Nanobody recognition of a phage SWIM-type domain

The target is a SWIM-type domain-containing protein from an uncultured Caudovirales phage, and the sequence shown may be one domain of it.

Target sequence: MSTPMSEPITRRLIQVFLSQSQTPGPGIFEVCADYEDVERLDCTCPGFKSRKTCKHTSFVQARIDSNSGTYPLEISSRATPEDALKARESNEAFRDFVIRFGKIEVC

The binder is a nanobody of 117 residues, which starts as: QVQLQESGGGLVQPGGSLRLSCAASGFIDSIGLMRWYRQAPGEEREFVAFILIGDDYTNYADSVKGRFTISRDNGKNTLYLQMNSLKPEDTAVYFCVAKDTEQNNSWGQGTQVTVSS

The predicted pose of the binder on its target:
């Protein structure tokens, strides 16, 4: 069996949105970015599926564009350097860090 | 594949106006997001504005809000950037960029805007 040289690309949570929509449910949407290409974005909102873009991923893209190709996490001043070091230990630890300390964008 | 061609750049005095156009061709039904982007000599590329295809939701960089307007021609494959109250710091090459449903970007060749005092 020939083995592909590429490995599965993992994604990490970079932005949480809270929708002001009247749609039923909690209205919490997550944008994740590919580890190797931050411009490859997914969103959990229903609007993402049609064109693989939505206002949430477009907001994130605009920030990436304005920050020289990286996403500038907005992190609460409550986060300590120890919190940030723990976030580097795993994808799950990074997700926990973003959920606990990341600014939630209201849309 | 999507092809993009910008036009409408030029030399203008501070306080003046220009309207940039971006003509799209090819697999345009696959486009989800259209953007204007600029790059001044010796600087990093900078986001200017986007329009989300479908519902035409728009957003702008803080530096251009209130002065620039992104729009598209309904029923045609043209993106516009109306630039009013131009300043010397708006001098740059302006690029149209399309992101398709496979999240690939297509770039135009750019059009030069020069605002000289």
């Amino acid at each position: 069996m020939s083995t592909p040289m590429s490995e599965p690309i993992t994604r990490r949570l970079i932005q949480v949105f809270l929708s002001q929509s009247q749609t039923p449910g909690p209205g919490i949407f997550e944008v994740c970015a590919d580890y190797e290409d931050v411009e490859r974005l997914d969103c959990t909102c229903p609007g993402f599926k049609s064109r693989k873009t939505c206002k949430h991923t477009s907001f994130v893209q605009a920030r990436i564009d304005s920050n020289s190709g990286t996403y500038p996490l907005e992190i609460s001043s409550r986060a300590t350097p120890e919190d940030a070091l723990k976030a580097r230990e795993s994808n799950e630890a990074f997700r926990d860090f973003v959920i606990r300390f990341g600014k939630i964008e209201v849309c | 594949q999507v092809q993009l061609q910008e036009s409408g750049g030029g030399l203008v005095q501070p306080g003046g106006s220009l309207r940039l156009s971006c003509a799209a061709s090819g697999f345009i039904d696959s486009i989800g997001l259209m953007r204007w982007y600029r790059q001044a000599p010796g600087e990093e590329r900078e986001f200017v504005a986007f329009i989300l295809i479908g519902d035409d939701y728009t957003n702008y960089a803080d530096s251009v809000k209130g002065r620039f307007t992104i729009s598209r021609d309904n029923g045609k494959n043209t993106l516009y950037l109306q630039m009013n109250s131009l300043k010397p710091e708006d001098t740059a090459v302006y690029f149209c960029v399309a992101k398709d449903t496979e999240q690939n970007n297509s770039w135009g060749q750019g059009t030069q805007v020069t605002v000289s005092s």

The site combines a helical face, running from target Lys55 to Ser66, with a loop around Arg51 and the segment from Glu39 to Leu41. The nanobody meets it with its three binding loops, CDR1, CDR2 and CDR3, and part of its framework. Numbering is sequential along each chain and follows no antibody scheme. All structures and binding effects here are computed, not measured in a laboratory. Each variant carries mutations in the binder and is compared with the reference, the best design up to that point.

1. Consider D29Y with Y57W. In CDR1, Asp29 grazes target Arg51, while in CDR2, Tyr57 rests against target Lys55. Relative to the starting design, predicted affinity is greatly lowered. The variant has no reliable modelled pose, so contacts cannot show which larger side chain is responsible.

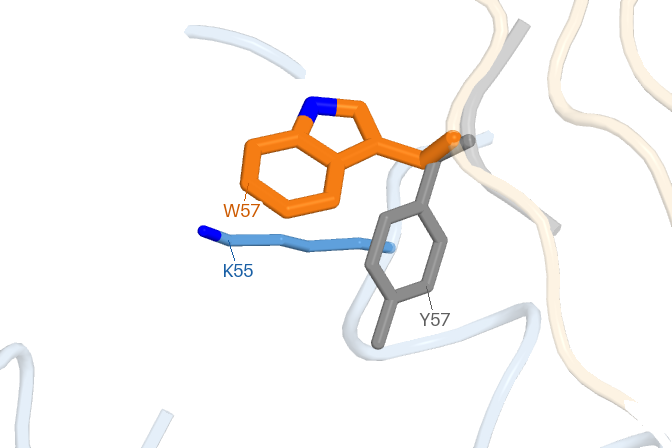
Y57W beside target Lys55, with the old side chain gray, the new one orange and target residues blue, as in every close-up. Only one of the repeated predictions is pictured each time, with dashes for its possible hydrogen bonds; a bond that most other predictions lack is treated as absent in the text.

2. L33P replaces a CDR1 leucine lying against target Ser58 and Gln61, and N105P replaces a CDR3 asparagine hydrogen-bonded to target Glu39. Owing to this pair, the modelled complex weakens sharply, and its geometry is uncertain. Proline restricts the backbone and lacks an amide hydrogen, so either mutation could distort a loop as well as remove a contact.

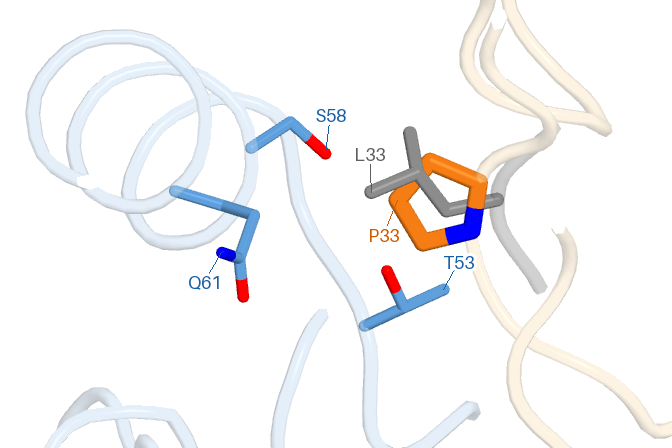
L33P with target Thr53, Ser58 and Gln61.

3. G32S alters a CDR1 glycine that brushes target Arg51 and Thr53, and N104V alters a CDR3 asparagine that brushes target Arg40. The bottom line is much poorer predicted binding. No dependable pose emerges, and such faint original contacts do not explain the loss.

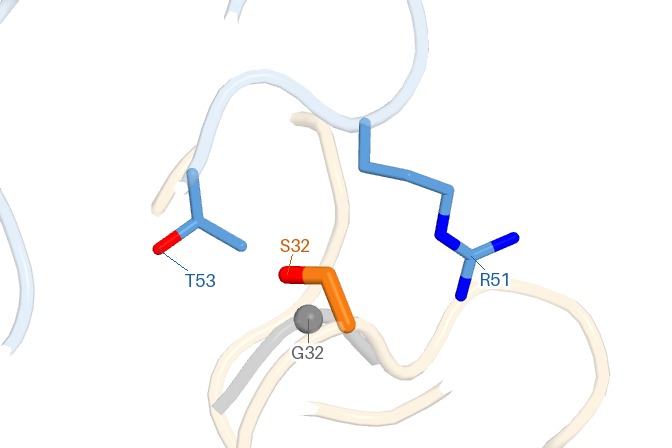
G32S with target Arg51 and Thr53.

4. Consider G54D, at a CDR2 glycine with no lasting target contact. Predicted affinity is raised, and this variant becomes the reference. Asp54 lies against target Arg51, forms a salt bridge with it and hydrogen-bonds to target Ser50. The gain probably comes from placing a negative charge within reach of the positive arginine.

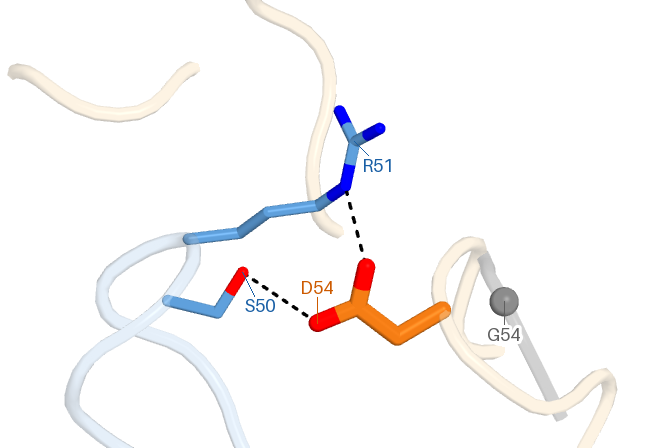
G54D with target Ser50 and Arg51.

5. D54L replaces that new partner of target Ser50 and Arg51, while N105Y replaces the asparagine bonded to target Glu39. With these mutations, the complex is predicted to weaken greatly. The binder cannot be placed with confidence. Trading polar contacts for bulkier, more hydrophobic groups is a plausible cause, though the two effects cannot be separated.

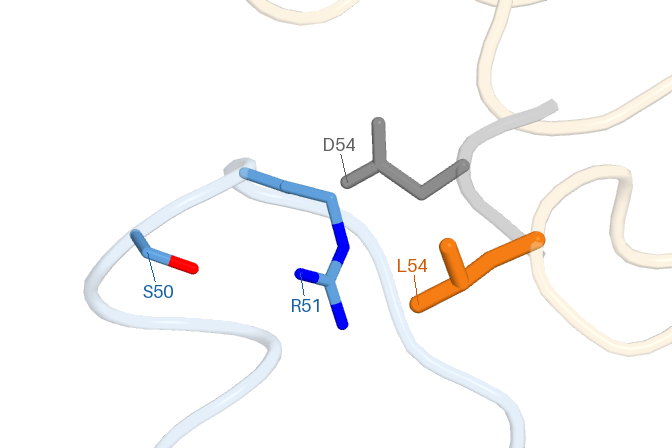
D54L with target Ser50 and Arg51.

6. G32T adds a side chain where glycine skims target Arg51 and Thr53, and F50N removes a CDR2 ring resting on target Ser58. The result is improved predicted binding, and both mutations are carried forward. Thr32 nestles against target Arg51 and Thr53, and Asn50 hydrogen-bonds to the backbone of target Ser58. Binder Leu33 trades target Ser58 for Gln61, binder Arg35 gains a salt bridge to target Glu39, and binder Phe47 gains contact with target Asp65. Closer packing and better polar pairing may both contribute.

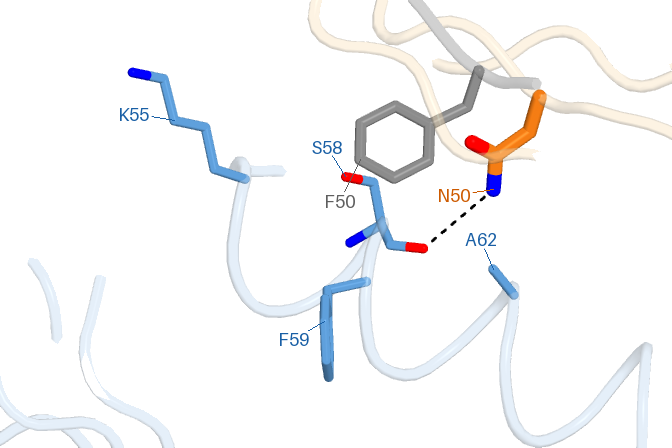
F50N with target Lys55, Ser58, Phe59 and Ala62.

7. Consider Y57F, which removes the hydroxyl from the ring lying against target Lys55. Predicted affinity is neither appreciably raised nor lowered, and the reference keeps tyrosine. Phe57 makes the same contact, suggesting that the ring matters more than the hydroxyl.

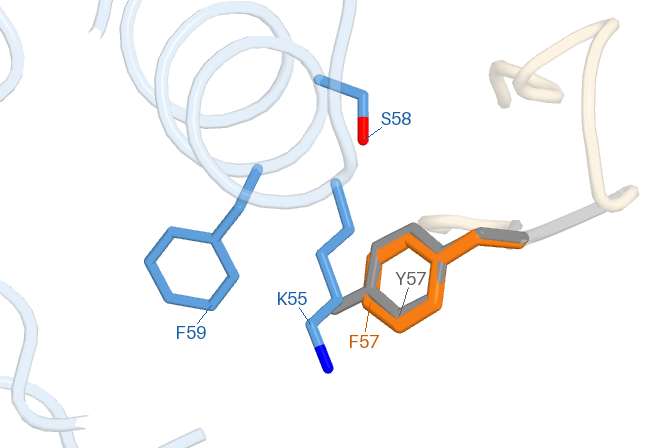
Y57F with target Lys55, Ser58 and Phe59.

8. Y57H gives the same neighbor of target Lys55 a smaller, more polar ring. Owing to this mutation, the modelled complex weakens. His57 still touches the lysine, but binder Lys99 loses its salt bridge to target Glu39, and the hydrogen bond from binder Asn59 moves from the backbone of target Ser58 to its side chain. A six-membered ring may better cover the lysine's hydrocarbon stem and steady the pose.

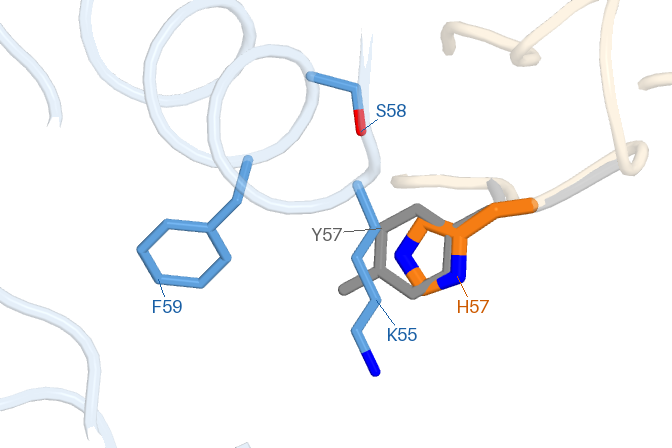
Y57H with target Lys55, Ser58 and Phe59.

9. D54W replaces the aspartate paired with target Arg51, and Q103R replaces a CDR3 glutamine that touches target Arg40 and hydrogen-bonds to the backbone of target Leu41. The bottom line is far poorer predicted binding, with no trustworthy pose. Removing an acid beside one target arginine and adding a positive charge beside another could both be unfavorable.

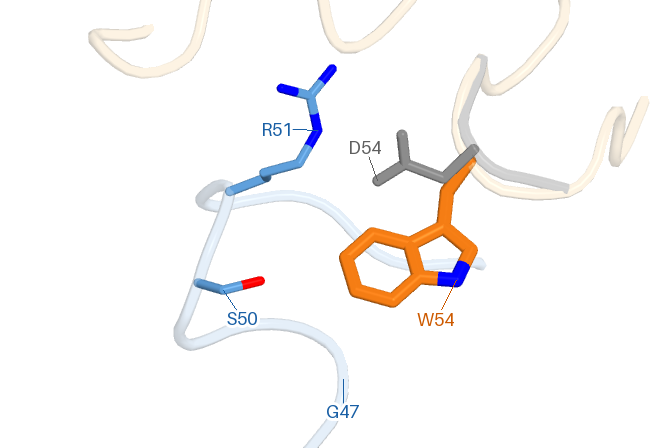
D54W, laid onto the earlier design's pose, with target Gly47, Ser50 and Arg51.

10. Consider I53V with D56G, at two CDR2 positions that make no consistent target contact. Predicted affinity is raised, and the pair joins the reference. Val53 just reaches target Arg51, Gly56 still has no regular partner, and binder Lys99 gains packing against target Glu39. These small changes do not clearly explain the gain, which may reflect an altered loop shape.

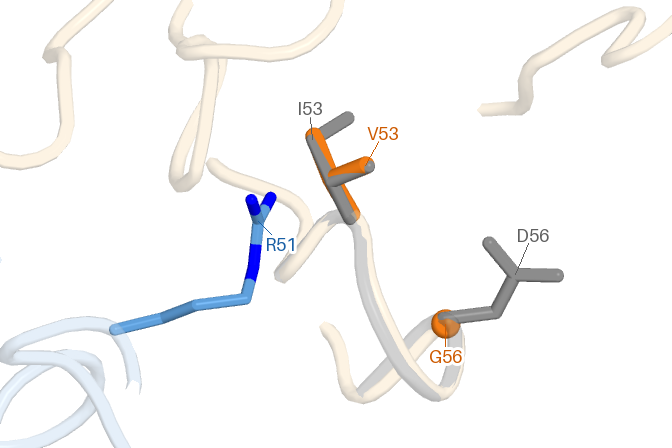
I53V and D56G with target Arg51.

11. D54Q puts a longer, neutral amide in place of the aspartate salt-bridged to target Arg51. As a result, the complex is predicted to weaken. Gln54 touches and hydrogen-bonds to the arginine, but the charge pairing is gone. Target Arg51 also loses its backbone hydrogen bonds with binder Asp29 and Ile31 and its contact with binder Thr32, suggesting that Asp54 positions it for CDR1.

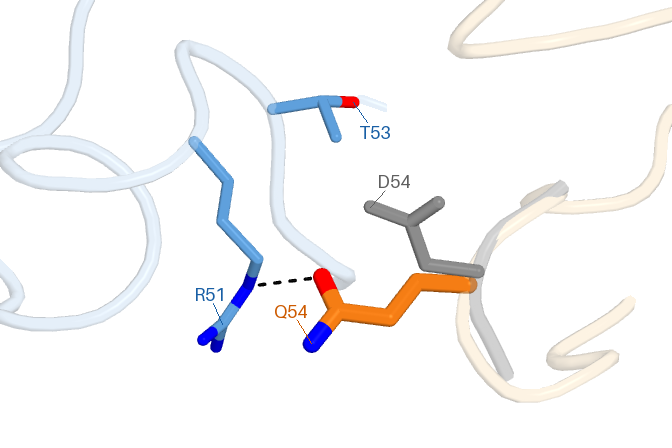
D54Q with target Arg51 and Thr53.

12. R35F replaces a CDR1 arginine that forms salt bridges with target Glu39 and Asp65 and touches Gln61. It comes with L52P, at a CDR2 leucine lying across target Thr53, Cys54 and Lys55. The net effect is much poorer predicted binding. Phe35 retains only target Gln61, Pro52 meets target Ser58 instead, and CDR1 loses contacts with target Arg51 while gaining others at Lys52 and Thr53. Lost salt bridges and a reshaped CDR2 are both credible causes.

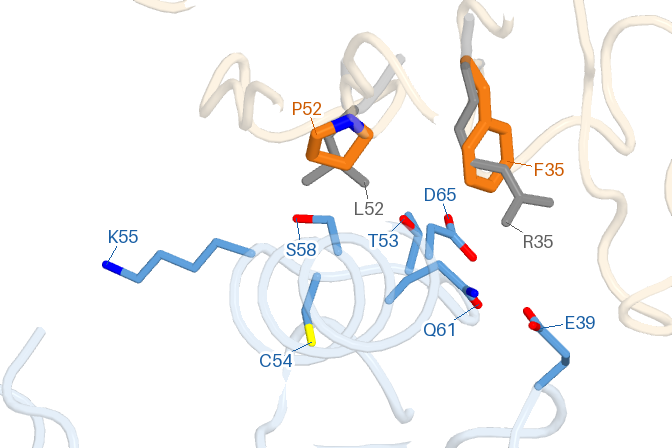
L52P and R35F with target Glu39, Thr53, Cys54, Lys55, Ser58, Gln61 and Asp65.

13. Consider N105H, at the asparagine hydrogen-bonded to target Glu39. Relative to the reference, predicted affinity is lowered. His105 preserves the bond, but binder Lys99 loses both its packing and its salt bridge with that glutamate. The larger ring may disturb a partner that the two binder residues share.

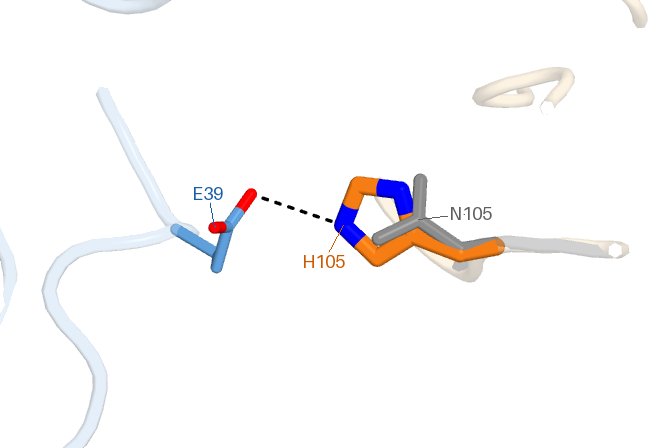
N105H with target Glu39.

14. T32E introduces a long, acidic side chain where threonine sits against target Arg51 and Thr53. Owing to this mutation, the modelled complex weakens severely. Glu32 touches only target Thr53 and makes no salt bridge. Binder Asp29 and Ile31 lose their backbone bonds to target Arg51, and binder Lys99 loses packing against target Glu39. Glutamate apparently fits this space poorly, despite the opposite charge nearby.

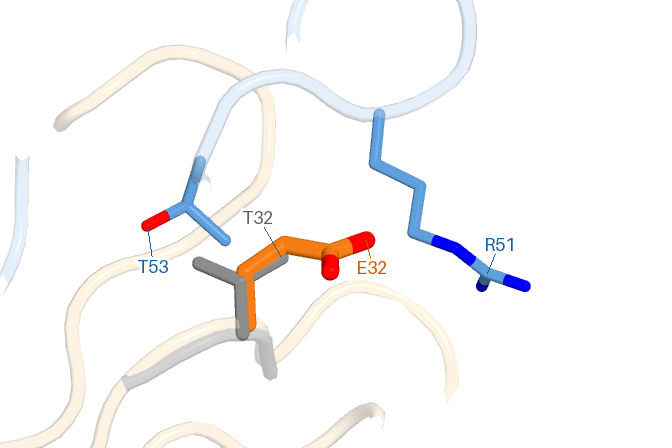
T32E with target Arg51 and Thr53.

15. T32G and N50F restore two starting residues, removing the threonine against target Arg51 and Thr53 and the asparagine bonded to the backbone of target Ser58. The bottom line is poorer predicted binding. Gly32 makes a backbone hydrogen bond to target Thr53, and Phe50 rests on target Ser58. Among other shifts, binder Arg35 loses its salt bridge to target Glu39, and binder Asn59 its bond to target Ser58. This supports the value of the pair from variant 6 without isolating either member.

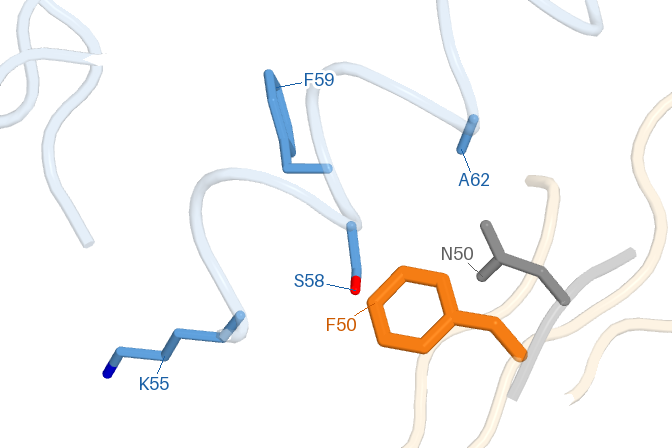
N50F with target Lys55, Ser58, Phe59 and Ala62.

16. Consider V53A with D54E, which shorten the valine grazing target Arg51 and lengthen the acid paired with it. Predicted affinity is lowered. Ala53 makes no lasting contact. Glu54 keeps the packing and salt bridge, yet the arginine loses its contacts with binder Asp29, Ile31 and Thr32. The longer acid may displace it, although this variant cannot exclude a role for alanine.

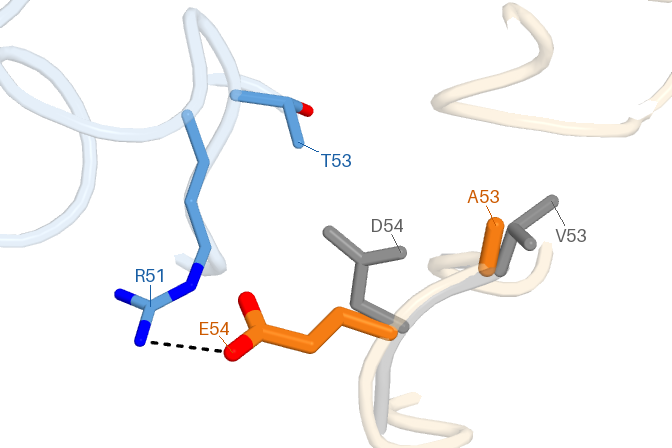
D54E and V53A with target Arg51 and Thr53.

17. I28T changes a CDR1 residue with no regular target partner, and V53I enlarges the valine that skims target Arg51. With these mutations, the complex is predicted to stay about as stable as before, and neither is retained. Neither new residue makes a persistent contact. This hints that D56G matters more than I53V in variant 10, though I28T clouds the comparison.

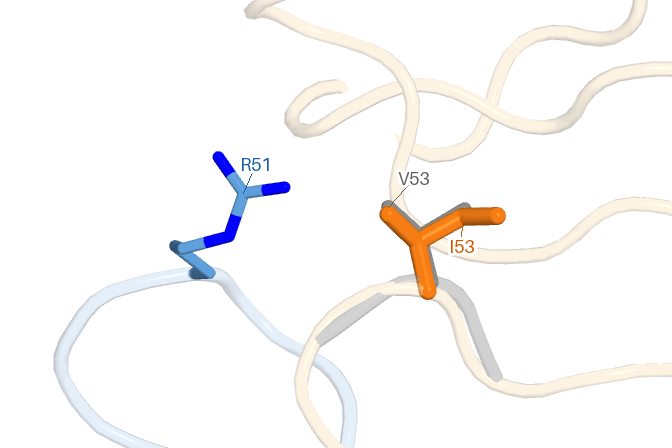
V53I with target Arg51.

18. I31V trims a CDR1 residue whose backbone hydrogen-bonds to target Arg51. Predicted binding is essentially unaffected, and the reference keeps isoleucine. Val31 makes the same bond, presumably because a backbone interaction depends little on one side-chain carbon.

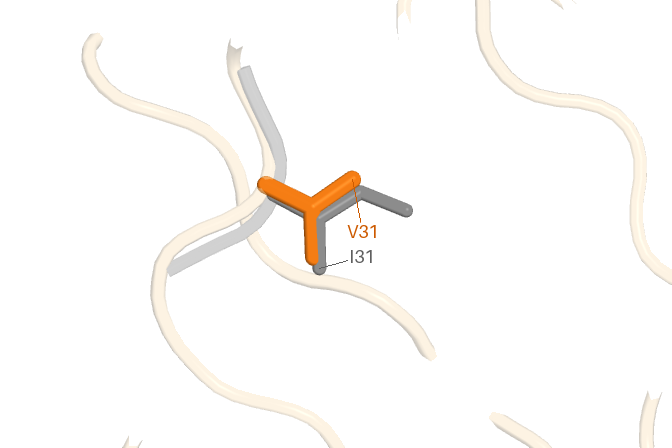
I31V, with no target residue close enough to be drawn.

19. Consider D54E alone, which adds a methylene group to the aspartate paired with target Arg51. Relative to the reference, predicted affinity is lowered. Glu54 keeps the packing and salt bridge, but binder Asp29, Ile31 and Thr32 again lose their hold on the arginine. Since glutamine has the same effect on these contacts, side-chain length appears to matter even when the charge is preserved.

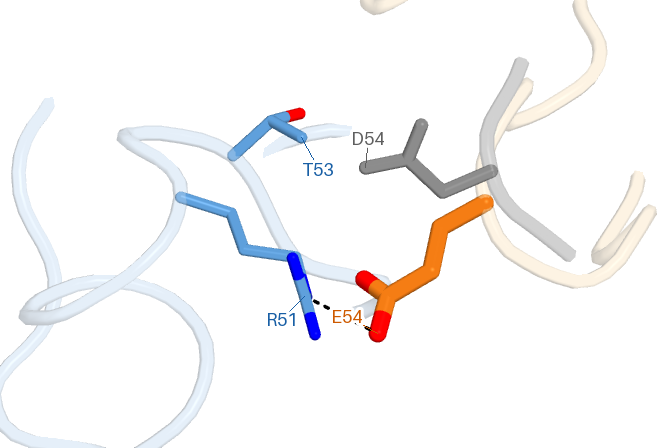
D54E with target Arg51 and Thr53.

The best design overall is variant 10, which carries G32T, F50N, I53V, G54D and D56G. It is predicted to bind far better than the starting design, and its interface is modelled with confidence.

Final sequence: QVQLQESGGGLVQPGGSLRLSCAASGFIDSITLMRWYRQAPGEEREFVANILVDDGYTNYADSVKGRFTISRDNGKNTLYLQMNSLKPEDTAVYFCVAKDTEQNNSWGQGTQVTVSS

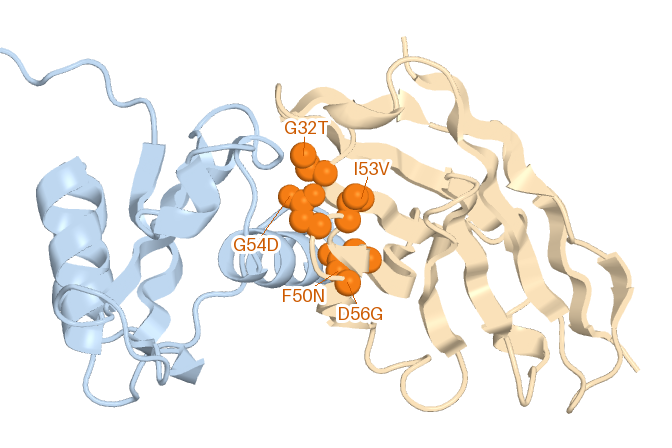
The whole final complex, with the target pale blue, the binder pale orange and the side chains that differ from the start as orange spheres.

The predictions favor a binder that surrounds target Arg51. A short acid, aspartate, at binder position 54 supplies the salt bridge, while the backbones of Asp29 and Ile31 and the side chain of Thr32 hold the arginine from CDR1. Thr32 is favored as a pair with Asn50, whose small amide bonds to the target helix at Ser58. Position 57 suits tyrosine or phenylalanine against target Lys55. Gly56 accompanies a predicted gain without a direct contact, and positions 31 and 53 appear to accept either isoleucine or valine.

Elsewhere, the favored design answers target Glu39 with binder Arg35, Lys99 and Asn105, and Arg35 also pairs with target Asp65. Binder Leu33, Phe47 and Leu52 provide nonpolar packing and Gln103 bonds to the target strand, although none of these four is tested alone. The predictions argue against longer side chains at binder position 54, glutamate at 32 and histidine at 57 or 105. Less certainly, because the evidence comes from paired mutations, they disfavor prolines at contact positions and hydrophobic replacements for salt-bridging residues. Above all, they favor side chains that make their own contact while leaving those of their neighbors in place.